Client: The target is methylated-DNA--protein-cysteine methyltransferase: MTKFTEDVLEIIKMIPSGKVMTYGQIAALANNPRGARQVSRILHSMSGKHNLPWHRVINSKGTISLTGEPGYIQAEMLSGEGIDVINKKIDLKKHLYKFD

The starting antibody Fv, with heavy (HC) and light (LC) chains each numbered sequentially, is: VH: EVQLLESGGGLVQPGGSLRLSCAASGFTIKDSFISWVRQAPGKGLEWVSSILTFAFNIYYADSVKGRFTISRDNSKNTLYLQMNSLRAEDTAVYYCARAGPSKGKTNGVFYVWGQGTTVTVSS VL: QAVLTQPASLSASPGASASLTCTLRSGINVGKKAIYWYQQKPGSPPQYLLRYLSDSNKQQGSGVPSRFSGSKDASANAGILLISGLQSEDEADYYCMIMHDNLFVFGGGTKLTVL

Structure prediction before any mutation:
């Protein structure tokens, strides 16, 4: 497992309930600011194995990009954590987690 | 037209194993959120396990972790629950349930239910 | 300490209204939780009724009559299922459910009797 992958997993595991992070934000914190697509691949392949809070990761527009049933389940998981989700959109000013 | 049909229930001794099946029709299970929910005799509903097929995320209730395994076979359009190390407390009717489309919206988490299959764990 | 608490039984007359409560454990804010409601008649699987988060964020199950509605009582930390114009076929068990910590938690259920 690469250092980047290990860092991405650790960052995602630390996102608290009620907060979200973007793919690009996670990539930058893992020292590859152009690695957002790689974060998405890691999340899709490793979420079950590592029990990741995958639902707390969204795109830079504040939008749930998953379609169909997975997208609606993600919205319900976020709503259950007190995040306002309207038409798959989240107010990043309110809910973005700053991991510093 | 969307239907779920559970099978594989029966009588089993404590410590035994059993595999339940949930045959889906009218939709493709590959891209669905599908769950097992059980109900002990005279008791309420208890969520057991869910699989989110697109993201391959699997969830279990604490009471069954390490003993039960949820899986699917996309070629047979069928959901499974492998139950090991069975206990008397696992005696229940087991339902499968799907998050359903509501005219292009999928808002109900346990929207479509099967008829259930009965598991009895007894000496 | 149960995550969700429902009264075991409730009786109401035909044509009246019944208000079924689903109280969340202290530390879980009802204002932040979508409350799902299910009806179950004897010998049958449960049926989805509706989901309520807020007046602007709610969903009625397909074919569920409008006399079924959801609301919340913030002071009691409870979700509410209101059934108006009660009919004899409304006699059933009613369950609430929430998503909490990536788990699905049901209430113990309320048996509604229509006298």
């Amino acid at each position: 497992m690469t250092k980047f992958t290990e860092d991405v997993l650790e960052i995602i595991k630390m996102i608290p309930s009620g907060k979200v992070m973007t793919y690009g934000q996670i990539a930058a914190l893992a020292n590859n600011p152009r690695g957002a697509r790689q974060v998405s691949r890691i999340l899709h392949s490793m979420s079950g194995k590592h029990n990741l809070p995958w639902h707390r990761v969204i795109n830079s527009k504040g939008t749930i990009s998953l379609t169909g049933e997975p997208g609606y389940i993600q919205a319900e998981m976020l709503s259950g954590e007190g995040i306002d989700v309207i038409n798959k959109k989240i107010d990043l000013k309110k809910h973005l987690y700053k991991f510093d | 037209e969307v239907q779920l049909l559970e099978s594989g229930g029966g009588l089993v001794q404590p410590g035994g194993s059993l595999r339940l099946s949930c045959a889906a029709s009218g939709f493709t299970i590959k891209d669905s959120f599908i769950s097992w929910v059980r109900q002990a005799p005279g008791k309420g509903l208890e969520w057991v396990s869910s699989i989110l097929t697109f993201a391959f995320n699997i969830y279990y209730a604490d009471s069954v972790k390490g003993r039960f395994t949820i899986s699917r076979d996309n070629s047979k359009n069928t959901l499974y629950l492998q139950m090991n190390s069975l206990r008397a407390e696992d005696t229940a009717v087991y339902y499968c349930a799907r998050a359903g489309p509501s005219k292009g919206k999928t808002n109900g988490v346990f929207y479509v239910w099967g008829q259930g299959t009965t598991v009895t764990v007894s000496s | 300490q149960a995550v969700l608490t429902q009264p075991a039984s409730l009786s109401a007359s035909p044509g009246a209204s019944a208000s079924l409560t689903c109280t969340l454990r202290s530390g879980i804010n009802v204002g932040k939780k979508a409350i799902y409601w299910y009806q179950q008649k004897p010998g049958s699987p449960p049926q989805y009724l509706l989901r309520y988060l807020s007046d602007s964020n709610k969903q009625q199950g397909s074919g569920v009559p409008s006399r079924f509605s959801g609301s919340k009582d913030a002071s009691a930390n409870a979700g509410i299922l209101l059934i108006s114009g009660l009919q004899s076929e409304d006699e059933a068990d009613y369950y609430c459910m929430i998503m909490h910590d990536n788990l699905f938690v049901f209430g113990g259920g309320t048996k509604l009797t229509v006298l």

Consultant: All structures and outcomes here are computed predictions rather than measurements.

Client: Will LC Y36R let the binder engage the target more strongly?

Consultant: No, less strongly, by prediction, so the starting design remains the baseline. In CDR-L1, Tyr36 hydrogen-bonds to target Glu76, and arginine makes a salt bridge instead, while HC Leu52 loses contact with target Pro70. A charge pair may not repay the cost of desolvating and ordering a flexible side chain.

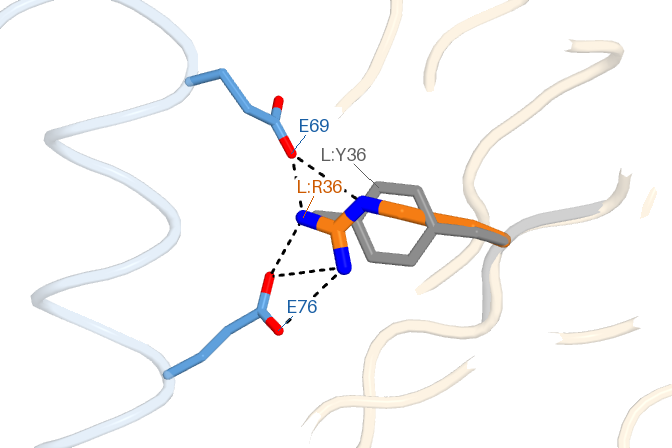
LC Y36R with target Glu69 and Glu76, showing the old side chain in gray, the new in orange and target residues in blue. Here and below, any dashes link polar atoms that lie close in one sampled model; the text counts only contacts that most of the models share.

Client: Classify the effect of LC L53V on binding as increased, decreased or unchanged.

Consultant: Essentially unchanged in the model. Leu53 in CDR-L2 grazes target Ser79, whereas valine rests against target Gly82. Elsewhere, HC Phe54 gains target Trp54, and LC Met99 trades target Glu76 for Gly80. These shifts seem to balance, and the baseline stays.

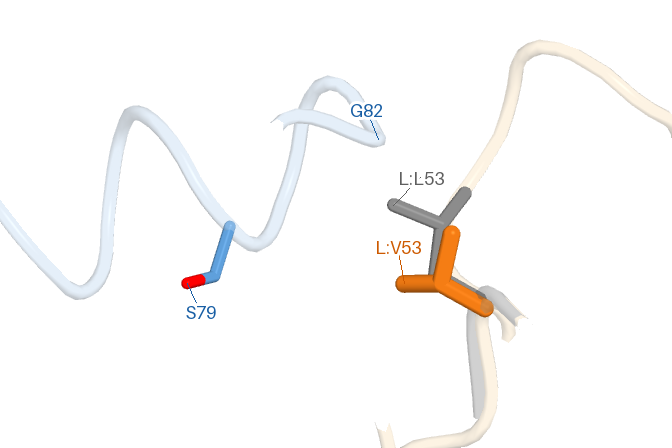
LC L53V with target Ser79 and Gly82, the old binder overlaid on the new pose.

Client: What consequence does LC N102D have for binding?

Consultant: Practically none is predicted, so Asn102 stays in CDR-L3. It only brushes target His55, Met77 and Glu81. Aspartate forms a salt bridge with target Arg56 but sits near the negative Glu81, which may cancel the benefit. HC Leu52 also loses target Pro70, and HC Asn57 loses target Trp54.

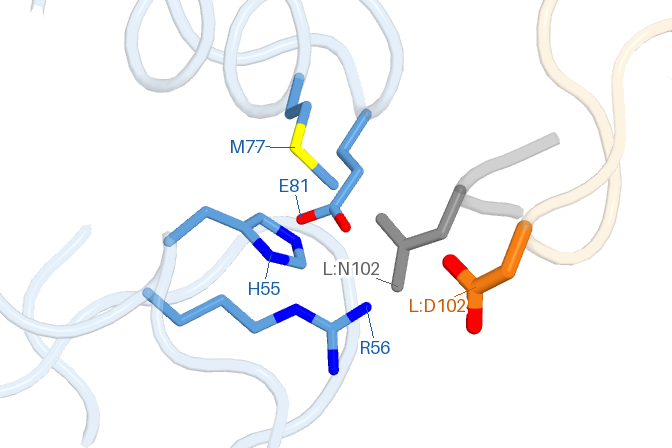
LC N102D with target His55, Arg56, Met77 and Glu81.

Client: Is the HC T106D mutant predicted to be the better binder?

Consultant: No, predicted comparable, and it is not kept. Thr106 in CDR-H3 scarcely reaches target Tyr72, and aspartate finds no lasting partner for its charge.

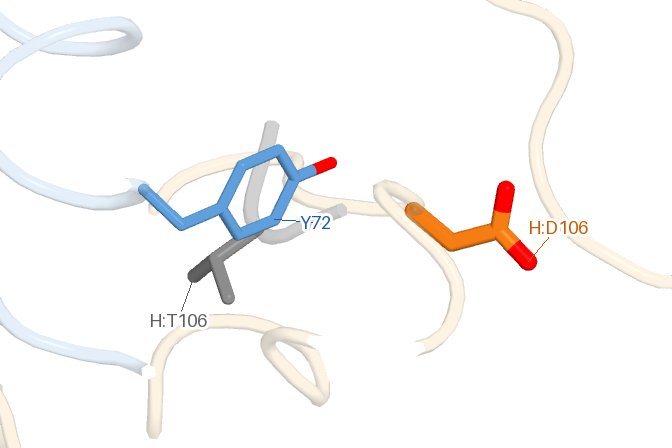
HC T106D with target Tyr72, the old binder overlaid on the new pose.

Client: I'm thinking about HC F33L. Worth it?

Consultant: Probably, yes. A large gain in binding is predicted, and this mutant becomes the baseline. Both side chains at this CDR-H1 position lie against target Ile73, though the backbone hydrogen bond to target Glu69 disappears. HC Asp31 now meets target Pro70, HC Phe54 meets target Trp54, and HC Leu52 switches from target Pro70 to Met77. HC Asn57 and Tyr59 let go of Trp54. The smaller leucine may allow the loops to settle differently, but no single contact explains so large a gain.

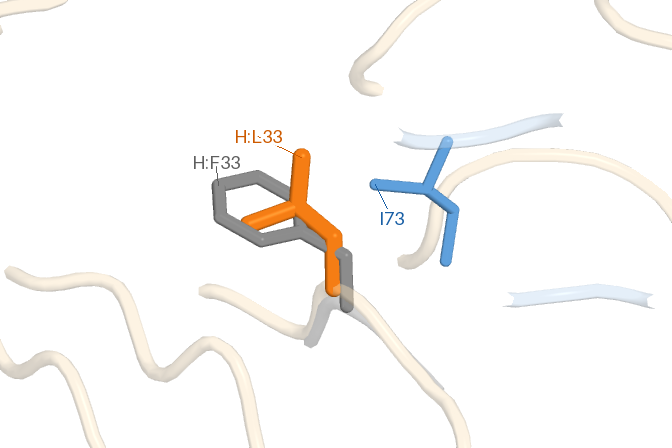
HC F33L with target Ile73, the old binder overlaid on the new pose.

Client: Is binding worse or better with HC N57Y?

Consultant: Far worse than the new baseline, as modelled, so Asn57 stays. This CDR-H2 residue hydrogen-bonds to target Ser47 and the backbone of target Leu52. Tyrosine gives those up to lean on target Met77, and the backbone bond between HC Ala55 and target Gly48 goes too. New hydrogen bonds elsewhere, to target Glu69 and Tyr72, apparently cannot make up for a small amide that suits its polar site.

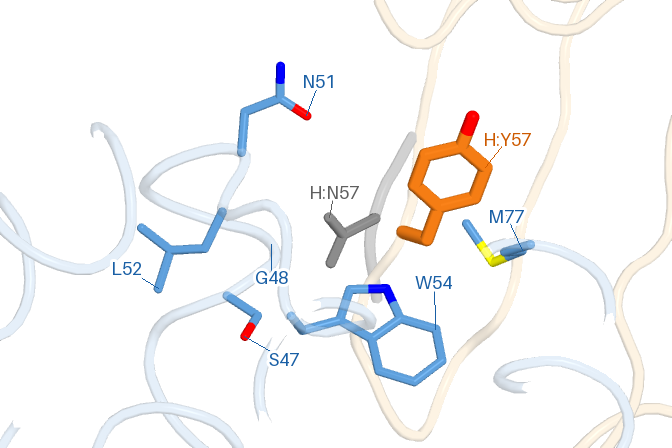
HC N57Y with target Ser47, Gly48, Asn51, Leu52, Trp54 and Met77.

Client: Will HC I58T make the binder hold the target more strongly?

Consultant: No, it is expected to bind about as strongly, and the baseline stands. Either residue at this CDR-H2 position merely skims target Asn51. HC Asn57 adds a hydrogen bond to the backbone of target Gly48, without evident benefit.

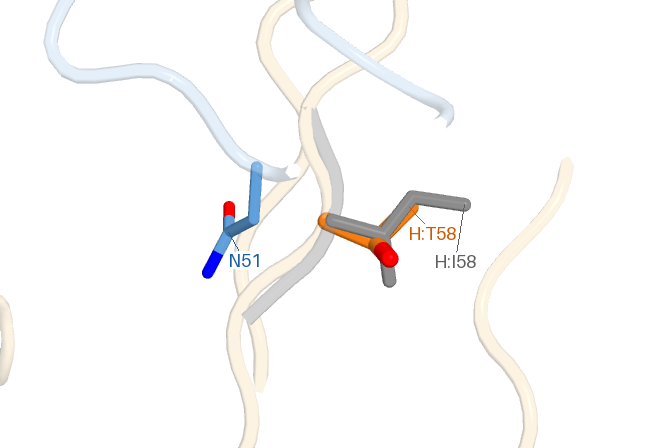
HC I58T with target Asn51.

Client: How would you classify binding with LC M99L: increased, decreased or unchanged?

Consultant: Sharply decreased in the prediction, so Met99 stays in CDR-L3. It sits against target Met77 and Gly80. Leucine keeps both and adds target Glu81, and hydrogen bonds appear elsewhere, so the contacts do not explain the drop. Perhaps a branched side chain fits this surface less well than flexible methionine.

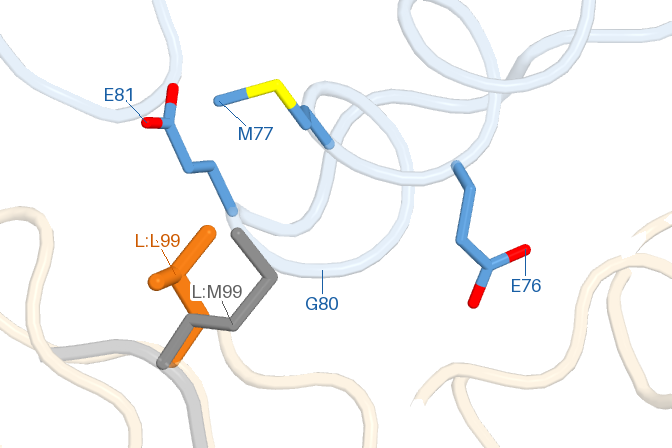
LC M99L with target Glu76, Met77, Gly80 and Glu81.

Client: What does LC K32E do to binding?

Consultant: Computed binding is about the same, and the substitution is set aside. Lysine and glutamate alike lie at the fringe in CDR-L1, hardly reaching target Glu81 and Gly82, which probably explains why reversing the charge matters so little.

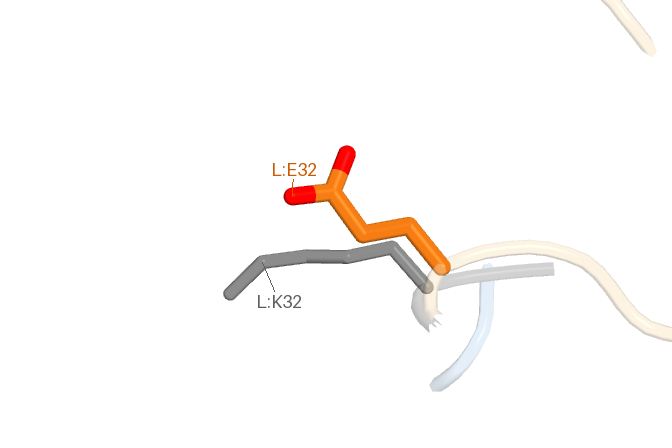
LC K32E, with no target residue near enough to be drawn.

Client: Is HC L52V predicted to give the better binder?

Consultant: Yes, predicted better, and it joins HC F33L in the baseline. Leu52 in CDR-H2 touches target Trp54 and Met77, while valine keeps only Trp54. The salt bridge from HC Arg98 to target Glu69 also drops out. Those losses do not account for a gain, though the shorter side chain may fit more easily beside the tryptophan ring.

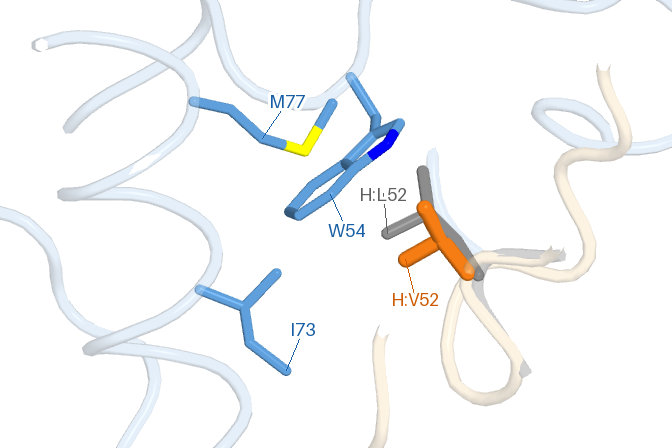
HC L52V with target Trp54, Ile73 and Met77.

Client: Would HC A55M be worth making?

Consultant: Probably, yes. Binding is predicted to rise, and the substitution is carried forward. Ala55 in CDR-H2 reaches only target Trp54. Methionine extends across target Leu43, His44 and Ser47 as well, and its backbone hydrogen-bonds to that of target Gly48. The long, nonpolar side chain plausibly covers helix surface that alanine leaves open.

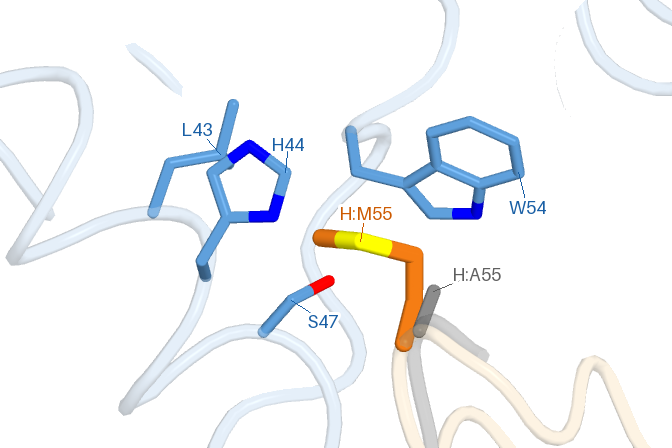
HC A55M with target Leu43, His44, Ser47 and Trp54.

Client: Does binding get worse or better with LC R51Q?

Consultant: Neither, according to the model, so the baseline holds. Framework residue Arg51 lies against target Glu76 and forms a salt bridge with it, while glutamine makes only glancing contact with target Glu76 and Ser79. LC Tyr36 also loses target Gly80. The salt bridge appears dispensable.

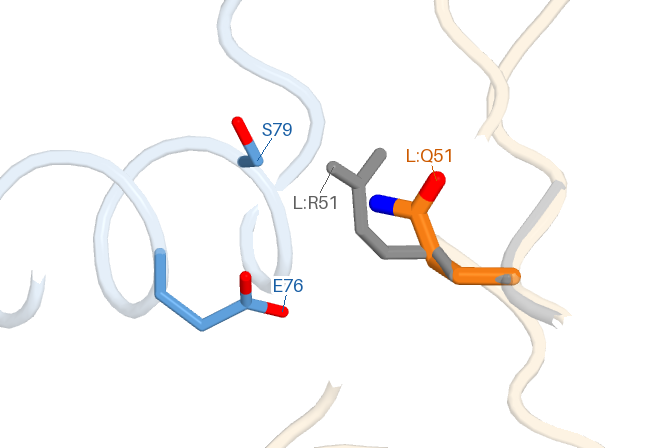
LC R51Q with target Glu76 and Ser79.

Client: Will the binder engage more strongly with HC D31K?

Consultant: No, about as strongly, by prediction, and Asp31 stays. Both residues rest on target Pro70 from CDR-H1. Proline offers no charge to pair with, which may be why either sign serves.

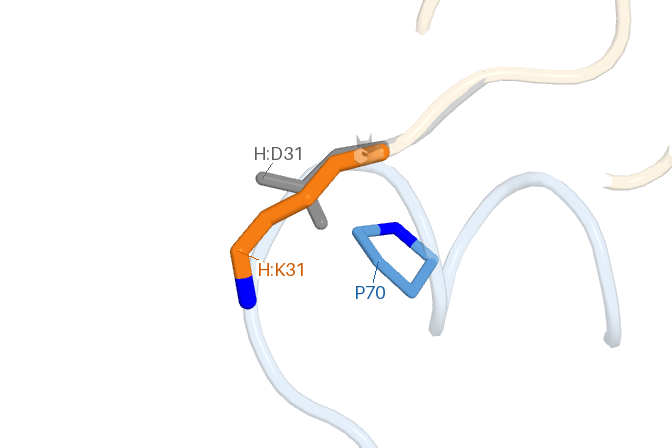
HC D31K with target Pro70.

Client: Classify binding with HC F54L as increased, decreased or unchanged.

Consultant: Greatly decreased, as computed, so Phe54 is retained. Its ring in CDR-H2 nestles against target Trp54, Pro70 and Ile73. Leucine keeps Pro70 and picks up target His44 but loses the others, and HC Met55 loses target Leu43. A new hydrogen bond from HC Asn57 to target Asn51 does not rescue it. Spanning this hydrophobic patch seems to take a broad aromatic ring.

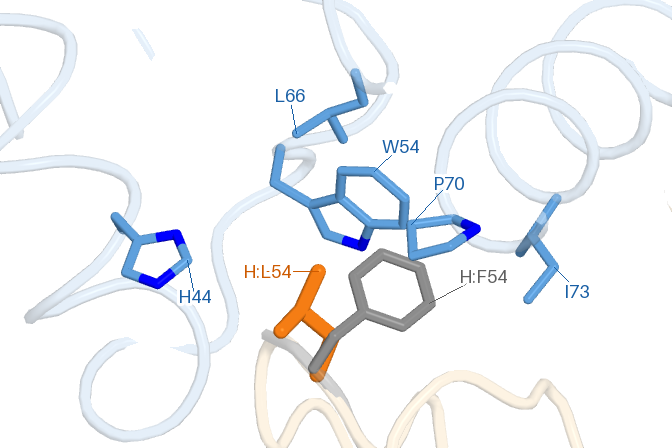
HC F54L with target His44, Trp54, Leu66, Pro70 and Ile73.

Client: What is the consequence of HC D31Y for binding?

Consultant: No real change is expected, and the baseline is kept. Tyrosine contacts target Pro70 just as aspartate and lysine do, suggesting that this CDR-H1 contact depends little on side-chain chemistry.

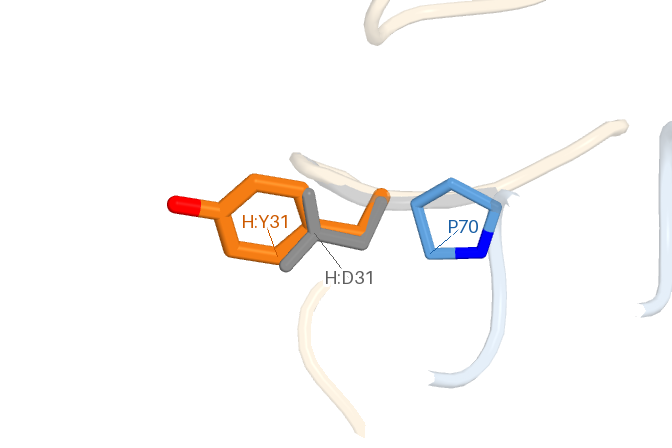
HC D31Y with target Pro70.

Client: Which design ranks best overall?

Consultant: HC F33L/L52V/A55M, with the LC unchanged. It is predicted to bind far better than the start, and its interface is modelled with confidence. Its sequence is: VH: EVQLLESGGGLVQPGGSLRLSCAASGFTIKDSLISWVRQAPGKGLEWVSSIVTFMFNIYYADSVKGRFTISRDNSKNTLYLQMNSLRAEDTAVYYCARAGPSKGKTNGVFYVWGQGTTVTVSS VL: QAVLTQPASLSASPGASASLTCTLRSGINVGKKAIYWYQQKPGSPPQYLLRYLSDSNKQQGSGVPSRFSGSKDASANAGILLISGLQSEDEADYYCMIMHDNLFVFGGGTKLTVL

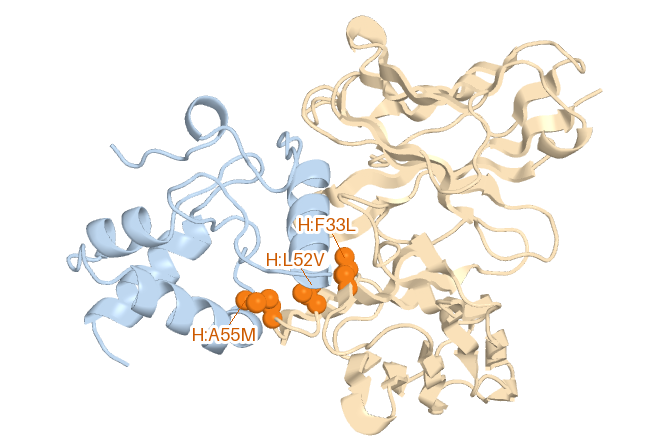
The whole final complex, with the target pale blue, the binder pale orange and the side chains of HC F33L/L52V/A55M as orange spheres.

Client: What does this target want from a binder?

Consultant: The predictions favor well-fitted hydrophobic packing around target Trp54, Pro70 and Ile73. That means an aromatic ring at HC 54, compact aliphatic residues in HC Leu33 and Val52, and a long HC Met55 reaching toward target Leu43 and His44. Beside them, they favor the small, polar HC Asn57 for its hydrogen bonds to target Ser47 and the nearby backbone.

On the LC, they favor Tyr36 hydrogen-bonding to target Glu76 and unbranched Met99 against target Met77 and Gly80. The best design also has salt bridges from HC Arg98 to target Glu69 and from LC Arg51 to target Glu76, though glutamine does about as well at LC 51. HC 31, 58 and 106 and LC 32, 53 and 102 tolerate the substitutions tried, and no change of charge brings a predicted gain. The choices to avoid are leucine at HC 54 or LC 99, tyrosine at HC 57 and arginine at LC 36.